# Mutations in a Minibinder Designed Against Aspartate 1-Decarboxylase

The target was bacterial aspartate 1-decarboxylase.

Target sequence: MRLLTFLKSKIHHARVTDANVNYEGSITIDRELMERVGLLAGELVHVWDVENGERFETYVMEGEAGKGEIVVNGAAAHKVRVGDRVIIVAFCLSEEPVKARAILVDAQNRYLHDL

Starting binder sequence: GLSEEEAEAKLRRALERMREAMEKIKRGEISDEELDELYEEFYDAIVLLYKSGHEELAQELIKAVREFREFVAKHMQ

Computed backbone of the complex, before any changes:
């Protein structure tokens, strides 16, 4: 059995709405976006900051649906600023290629269309 | 780079547009598209202010945008 790593989920160019160093390490993501791309609370994600080139890993916390919040919590909050565009991705292990669920969002972090 | 003068003008323009938007929201006169354009402008301004070294002005705009988000949530369905 050979397991390969494939992109599973992507939220493209979301805007960081807040960053809190004094909280437990996580990224809070609007539940509607999570559902669109198949992310679960507690799932490992990678975050790529378009504005400064930083990358980090964290786990997802569920945010209130429809509020458009993208909040970086904990030590990783030092790596981002409010307003930064980020790319949020998750990978899975599979023997076969997986069709990723990837979306583009607007400046309010609402779904625009699939990528 | 932005000069200090240019950065202050950027902040003032963003705050003025924010105030105008709040009045439109109170009257039910703002569209989702217009609001999206405003948020794009506000966040782009924050990023520009940070990248150009105007940290205090960026923080002021961040605070204003946070308050604006709360205002929008309170007054829109």

All structures and effects on binding described here were computed, not measured, and reflect how a structure prediction model judged each interface.

1. The first candidate carried Lys51Ile, in the binder's second helix. Lys51 lay against a target loop residue that shares its number, Glu51, forming a salt bridge with the side chain and a hydrogen bond with the backbone. Predicted affinity was much lower than for the starting design, which was retained. The mutant could not be placed reliably on the target. Isoleucine keeps some of lysine's hydrocarbon bulk but lacks its reach and its charged amino group, so the loss of the polar interactions was a likely cause.

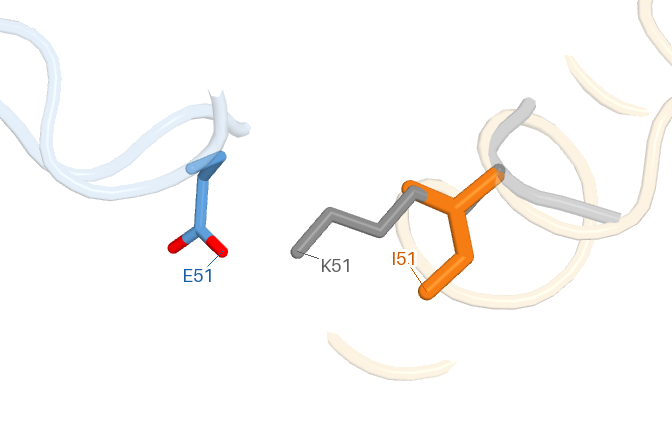
Lys51Ile, overlaid on the earlier design's pose near the target's Glu51, with the old side chain in gray, the new one in orange and target residues in blue. In every panel, a dashed line is a polar contact in that particular model; the description keeps to bonds found in a majority of the models.

2. Tyr43Leu changed another position in the second helix, where the tyrosine rested against the target's strand residues Arg15 and Gly83. The mutation brought a large fall in predicted affinity and was discarded. No dependable binding mode emerged. Because glycine has no side chain, it leaves backbone exposed for a flat ring to cover, and an aromatic ring also sits well beside arginine. The shorter, branched leucine probably could not supply the same surface.

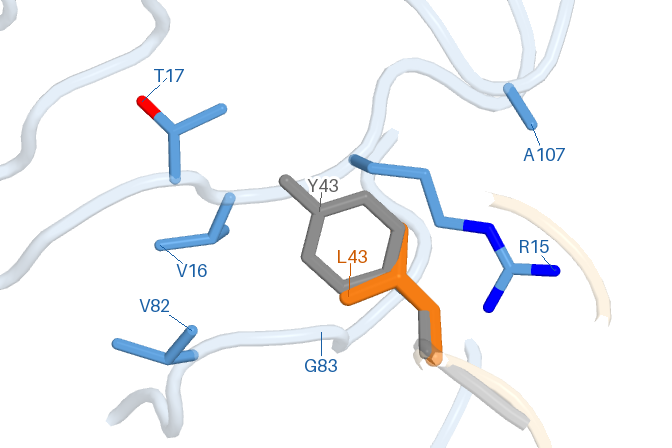
Leu43 in place of Tyr43, superimposed on the earlier pose, with the target's Arg15, Val82, Gly83 and neighboring residues.

3. In the binder's third helix, Glu55Asp shortened a side chain that formed a salt bridge with Arg81 in a target loop. Predicted affinity was essentially unchanged, and the starting sequence remained the best design so far. Asp55 made the same salt bridge. The long, flexible arginine could apparently meet a carboxylate held one methylene group closer to the helix.

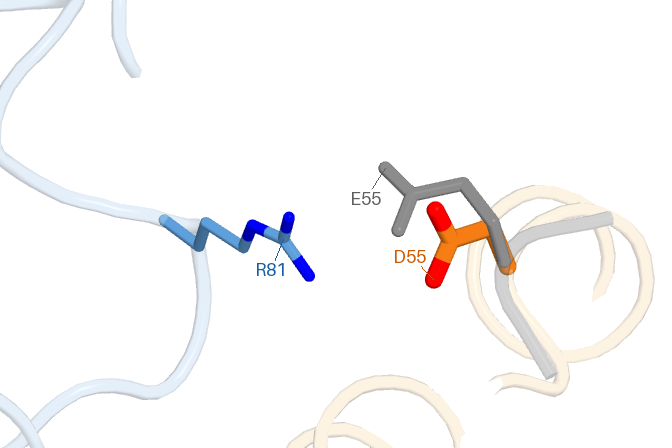
The Glu55Asp mutation beside the target's Arg81.

4. Lys51Tyr put an aromatic ring in place of the lysine that engaged both the side chain and the backbone of the target's Glu51. This candidate had a far lower predicted affinity and was set aside. Its position on the target was uncertain. Tyrosine is long and can donate a hydrogen bond, but it is also rigid and uncharged. Together with the isoleucine result, this suggested that size alone could not stand in for a flexible, positive side chain.

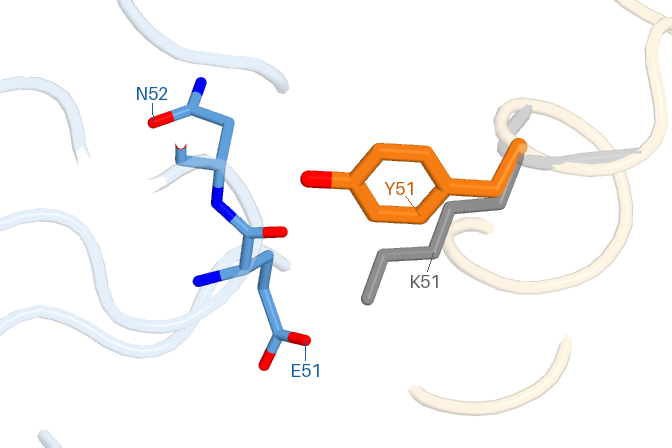
Lys51Tyr, overlaid on the earlier pose, with the target's Glu51 and Asn52.

5. Ala73His enlarged a residue near the end of the third helix, where alanine had made no persistent contact with the target. Predicted affinity was higher, and this candidate became the best design so far. His73 lay against Lys67 in a target loop, whose backbone already accepted a hydrogen bond from the binder's Arg69. The imidazole ring seems to have spanned a gap that a methyl group could not, extending the interface while leaving the existing contacts in place.

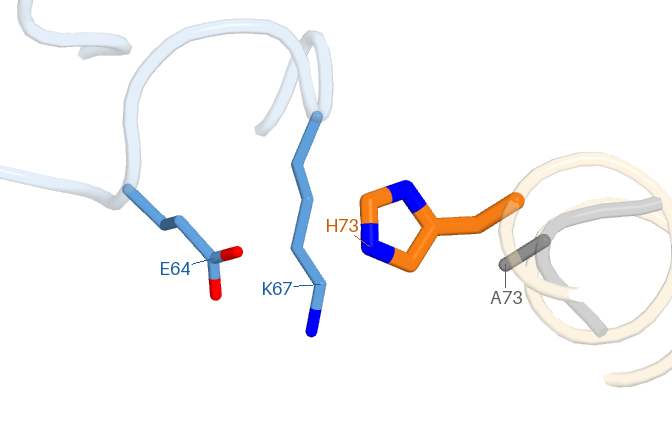
Ala73His, shown with Glu64 and Lys67 of the target.

6. With His73 now present, Lys51Thr substituted a small polar residue for the lysine paired with the target's Glu51. The candidate was lower in predicted affinity than the best design so far, so lysine stayed. Thr51 had no lasting contact with the target, presumably because its hydroxyl could not reach the groups that the lysine had bound. The decline was less severe than with isoleucine or tyrosine, but those mutations had been made without His73, so the difference could not be assigned to threonine alone.

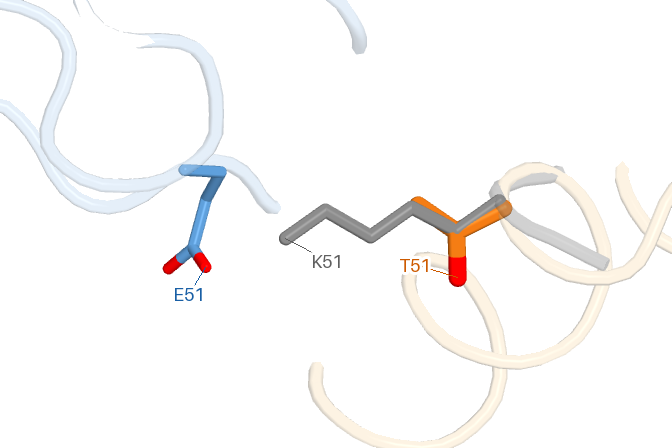
Lys51Thr and the target's Glu51.

7. Asp36Leu altered a second-helix residue in a mixed environment. The aspartate formed a hydrogen bond with the backbone of the target's Ala107, but it also pressed against the target's Asp106, bringing negative charges close together. Predicted affinity dropped sharply, and the mutation was not kept. The model found no convincing arrangement for the complex. Although leucine removed the charge repulsion, it would have put a bulkier, nonpolar group against a carboxylate and exposed backbone, and this may have cost more than the relief was worth.

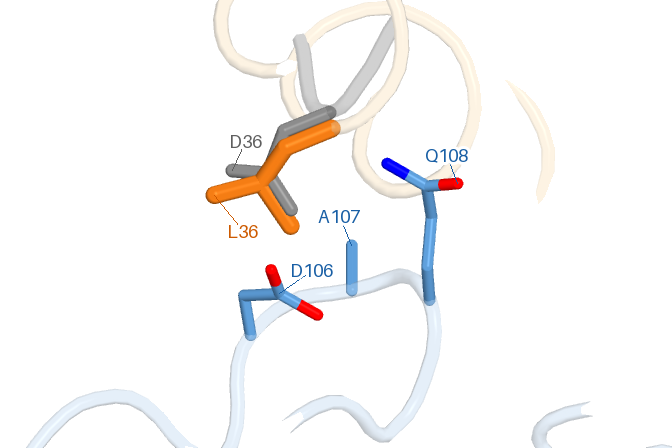
Asp36Leu, superimposed on the earlier pose, beside the target's Asp106, Ala107 and Gln108.

8. Glu55Ala reduced the binder's salt-bridge partner for the target's Arg81 to a methyl group. The result was lower predicted affinity, and Glu55 was retained. Ala55 no longer touched the target in any consistent way, and a hydrogen bond between the binder's Tyr50 and the target's Asp84 also disappeared. Since aspartate had been tolerated here, the negative charge appeared to matter more than the exact length. Tyr50 also lay against Arg81, so the salt bridge may have helped to organize the whole patch.

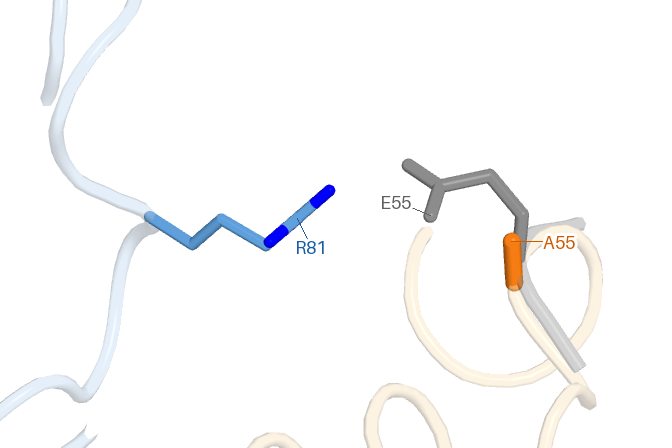
The Glu55Ala mutation near Arg81 of the target.

9. The next mutation was Arg69His, in the third helix. Arg69 ran alongside the target's Thr17 and donated a hydrogen bond to the backbone of the target's Lys67. Predicted affinity was far below that of the best design so far, and the candidate was dropped. It had no well-defined placement on the target. Histidine can donate hydrogen bonds, but it is much shorter than arginine and mostly neutral, and it probably could not both cover Thr17 and reach the loop backbone.

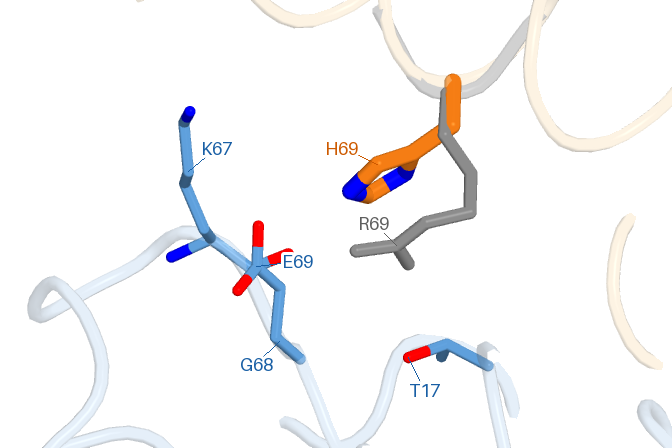
Arg69His, overlaid on the earlier pose, with the target's Thr17, Lys67, Gly68 and Glu69.

10. Ile62Phe introduced a larger hydrophobic side chain into the third helix, at a point where isoleucine made a nonpolar contact with Val82 in a target loop. A large decrease in predicted affinity followed, and isoleucine was kept. Phe62 still touched Val82 and now also met the target's Asp18, the salt-bridge partner of the binder's Arg66. The ring may have crowded this charged pair or shielded the carboxylate from water. An added contact evidently need not be a favorable one.

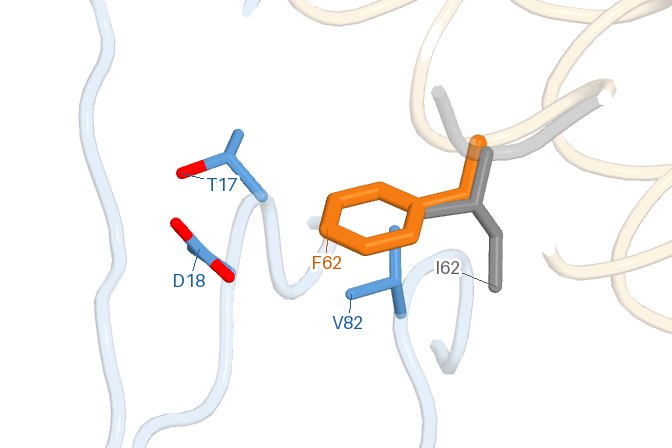
Ile62Phe among the target's Thr17, Asp18 and Val82.

11. Tyr39His exchanged one aromatic ring for another in the second helix, where tyrosine leaned on the target's loop residues Ala107 and Gln108. Predicted affinity stayed about level, so the mutation was not carried forward. His39 preserved both contacts, and elsewhere the binder's Arg69 gained a hydrogen bond to the backbone of the target's Gly68, with no clear net benefit. A smaller, more polar ring seemed sufficient for this loop, which implied that the tyrosine hydroxyl was not essential.

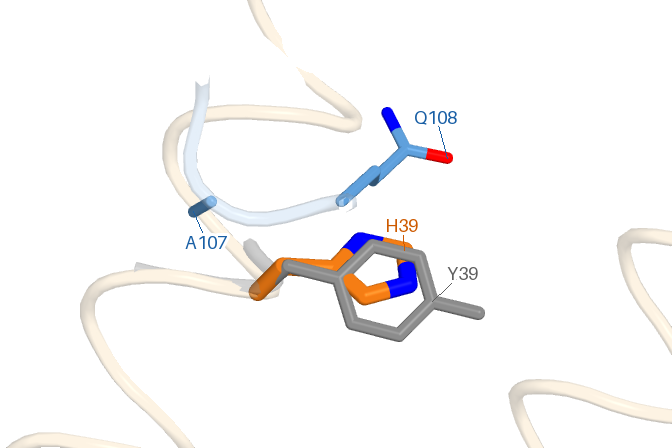
Tyr39His beside the target's Ala107 and Gln108.

12. Asp36Asn replaced a carboxylate with an amide at the position that lay against the target's Asp106 and hydrogen-bonded to the backbone of its Ala107. The candidate showed higher predicted affinity and became the best design so far, carrying Asp36Asn/Ala73His. Asn36 remained in contact with Asp106, although the hydrogen bond to Ala107 was gone. Relief of the repulsion between like charges probably outweighed that loss. Leucine had also removed the charge, but only asparagine kept the size and polar character of the original residue, which could explain their opposite outcomes.

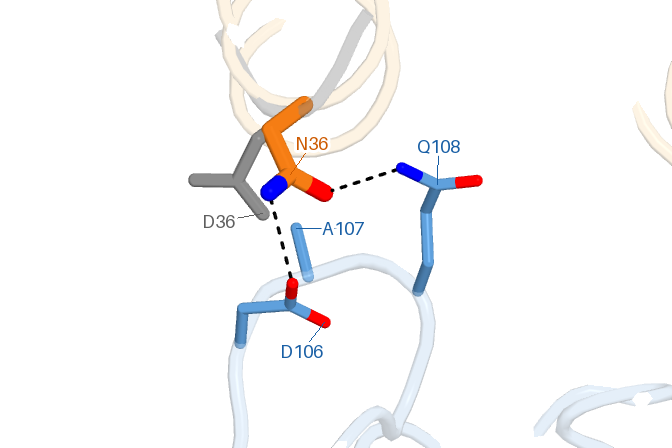
Asp36Asn, shown with Asp106, Ala107 and Gln108 of the target.

13. Tyr43Glu placed an acidic side chain where the tyrosine ring covered the target's Arg15 and Gly83. Predicted affinity was much lower, and the best design so far stood. The model could not settle on a binding mode for this candidate. Glutamate might in principle have paired with Arg15, but that arginine already had a partner in the binder's Asp44, and a second acid would have crowded the first. Glutamate and leucine both lacked a broad, flat ring, the simplest explanation for their shared outcome.

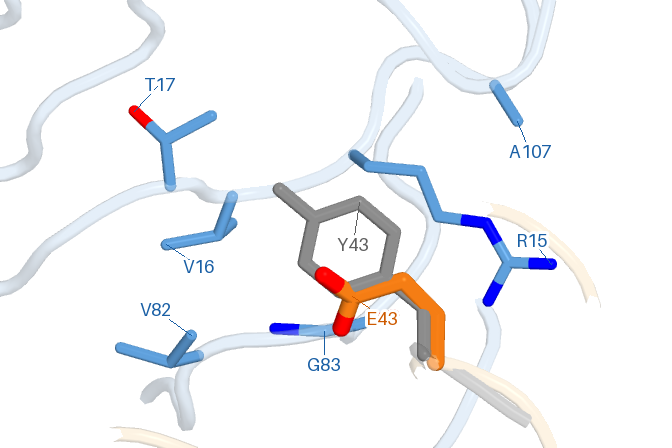
Tyr43Glu, superimposed on the earlier pose, with the target's Arg15, Val82, Gly83 and surrounding residues.

14. Lys63Glu reversed the charge of a third-helix residue that had no regular contact with the target. There was no appreciable change in predicted affinity, and Lys63 was retained. Glu63 likewise stayed clear of the target. Although it was next in sequence to the sensitive Ile62, successive residues in a helix point about 100 degrees apart, so this side chain probably faced away from the interface.

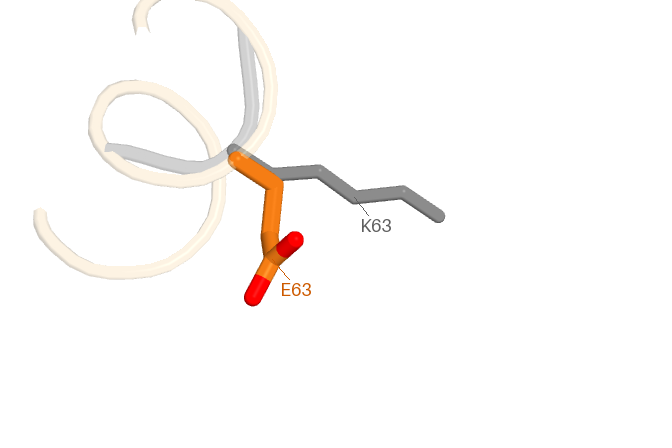
Lys63Glu, with no target residue near enough to be drawn.

15. Ala45Leu added hydrophobic bulk to the second helix, at a position where alanine did not engage the target. The candidate matched the best design so far in predicted affinity and was not adopted. Leu45 found no stable contact with the target either. The binder apparently accommodated the larger side chain, but unlike the enlargement at position 73, this one added nothing to the interface.

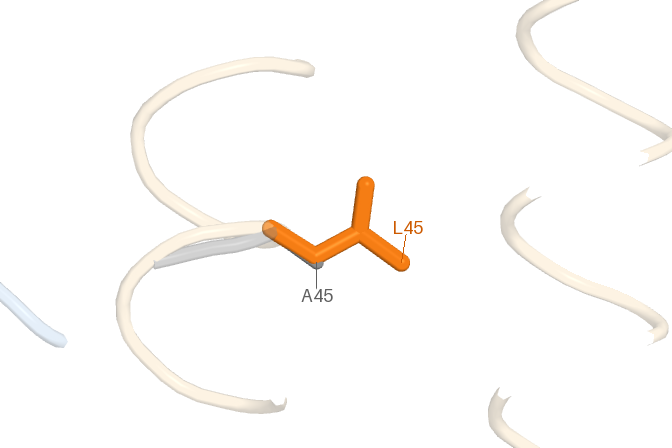
Ala45Leu, with no part of the target close enough to appear.

16. Arg69Ile put a branched hydrocarbon in place of the arginine that touched the target's Thr17 and hydrogen-bonded to the backbone of its Lys67. Predicted affinity fell steeply, and arginine remained. The modelled complex was too uncertain for new contacts to be assigned. Isoleucine might have offered Thr17 a nonpolar surface, but its side chain could not donate a hydrogen bond. With both histidine and isoleucine faring poorly, the position appeared to depend on a long side chain with a positive, hydrogen-bonding tip.

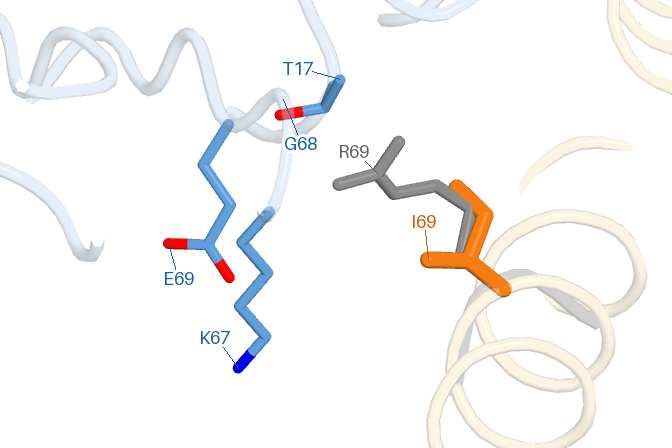
Arg69Ile, overlaid on the earlier pose, near the target's Thr17, Lys67, Gly68 and Glu69.

17. Arg12Glu reversed a charge in the binder's first helix, where the arginine made no sustained contact with the target. Predicted affinity was about the same, and the mutation was left out. Glu12 also lay away from the target, which the binder met through its second and third helices. As at position 63, charge seemed to matter little without a partner nearby.

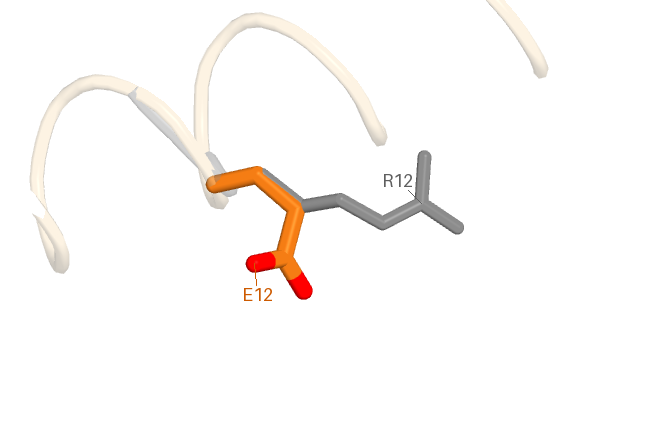
Arg12Glu, with no target residue within drawing range.

The best design overall was Asp36Asn/Ala73His. It had higher predicted affinity than the starting design, and its interface was modelled with confidence.

Final binder sequence: GLSEEEAEAKLRRALERMREAMEKIKRGEISDEELNELYEEFYDAIVLLYKSGHEELAQELIKAVREFREFVHKHMQ

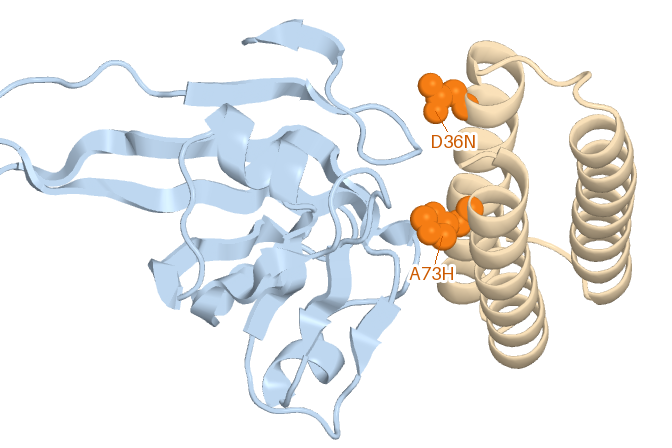
The final complex, with the target in pale blue, the binder in pale orange and the side chains of Asn36 and His73 as orange spheres.

For this target, the predictions favored an interface carried by the binder's second and third helices. The most demanding positions called for an aromatic ring at 43 over the target's Arg15 and Gly83, lysine at 51 against its Glu51, a moderately sized aliphatic residue at 62 against its Val82, and arginine at 69 reaching its Thr17 and the backbone of its Lys67. Position 55 was best served by an acid of either length opposite the target's Arg81, while position 39 accepted tyrosine or histidine. The computed gains came from a small, neutral, polar residue at 36 beside the target's Asp106 and a histidine at 73 against its Lys67.

Other contacts in the final model were never tested by mutation. The binder's Asp32, Asp44 and Arg66 formed salt bridges with the target's Arg110, Arg15 and Asp18, respectively. The binder's Leu35 touched the target's Gln108, its Val47 met Glu51 and Gly83, and its Tyr50 engaged Arg81 and Asp84.

The predictions argued against shortening or neutralizing the basic residues at 51 and 69, removing the ring at 43 or the charge at 55, and introducing a bulky aromatic at 62. Beside the target's Asp106, they disfavored a like charge and, more strongly, the nonpolar leucine. Changes away from the interface, at binder positions 12, 45 and 63, were tolerated but offered no predicted gain in affinity.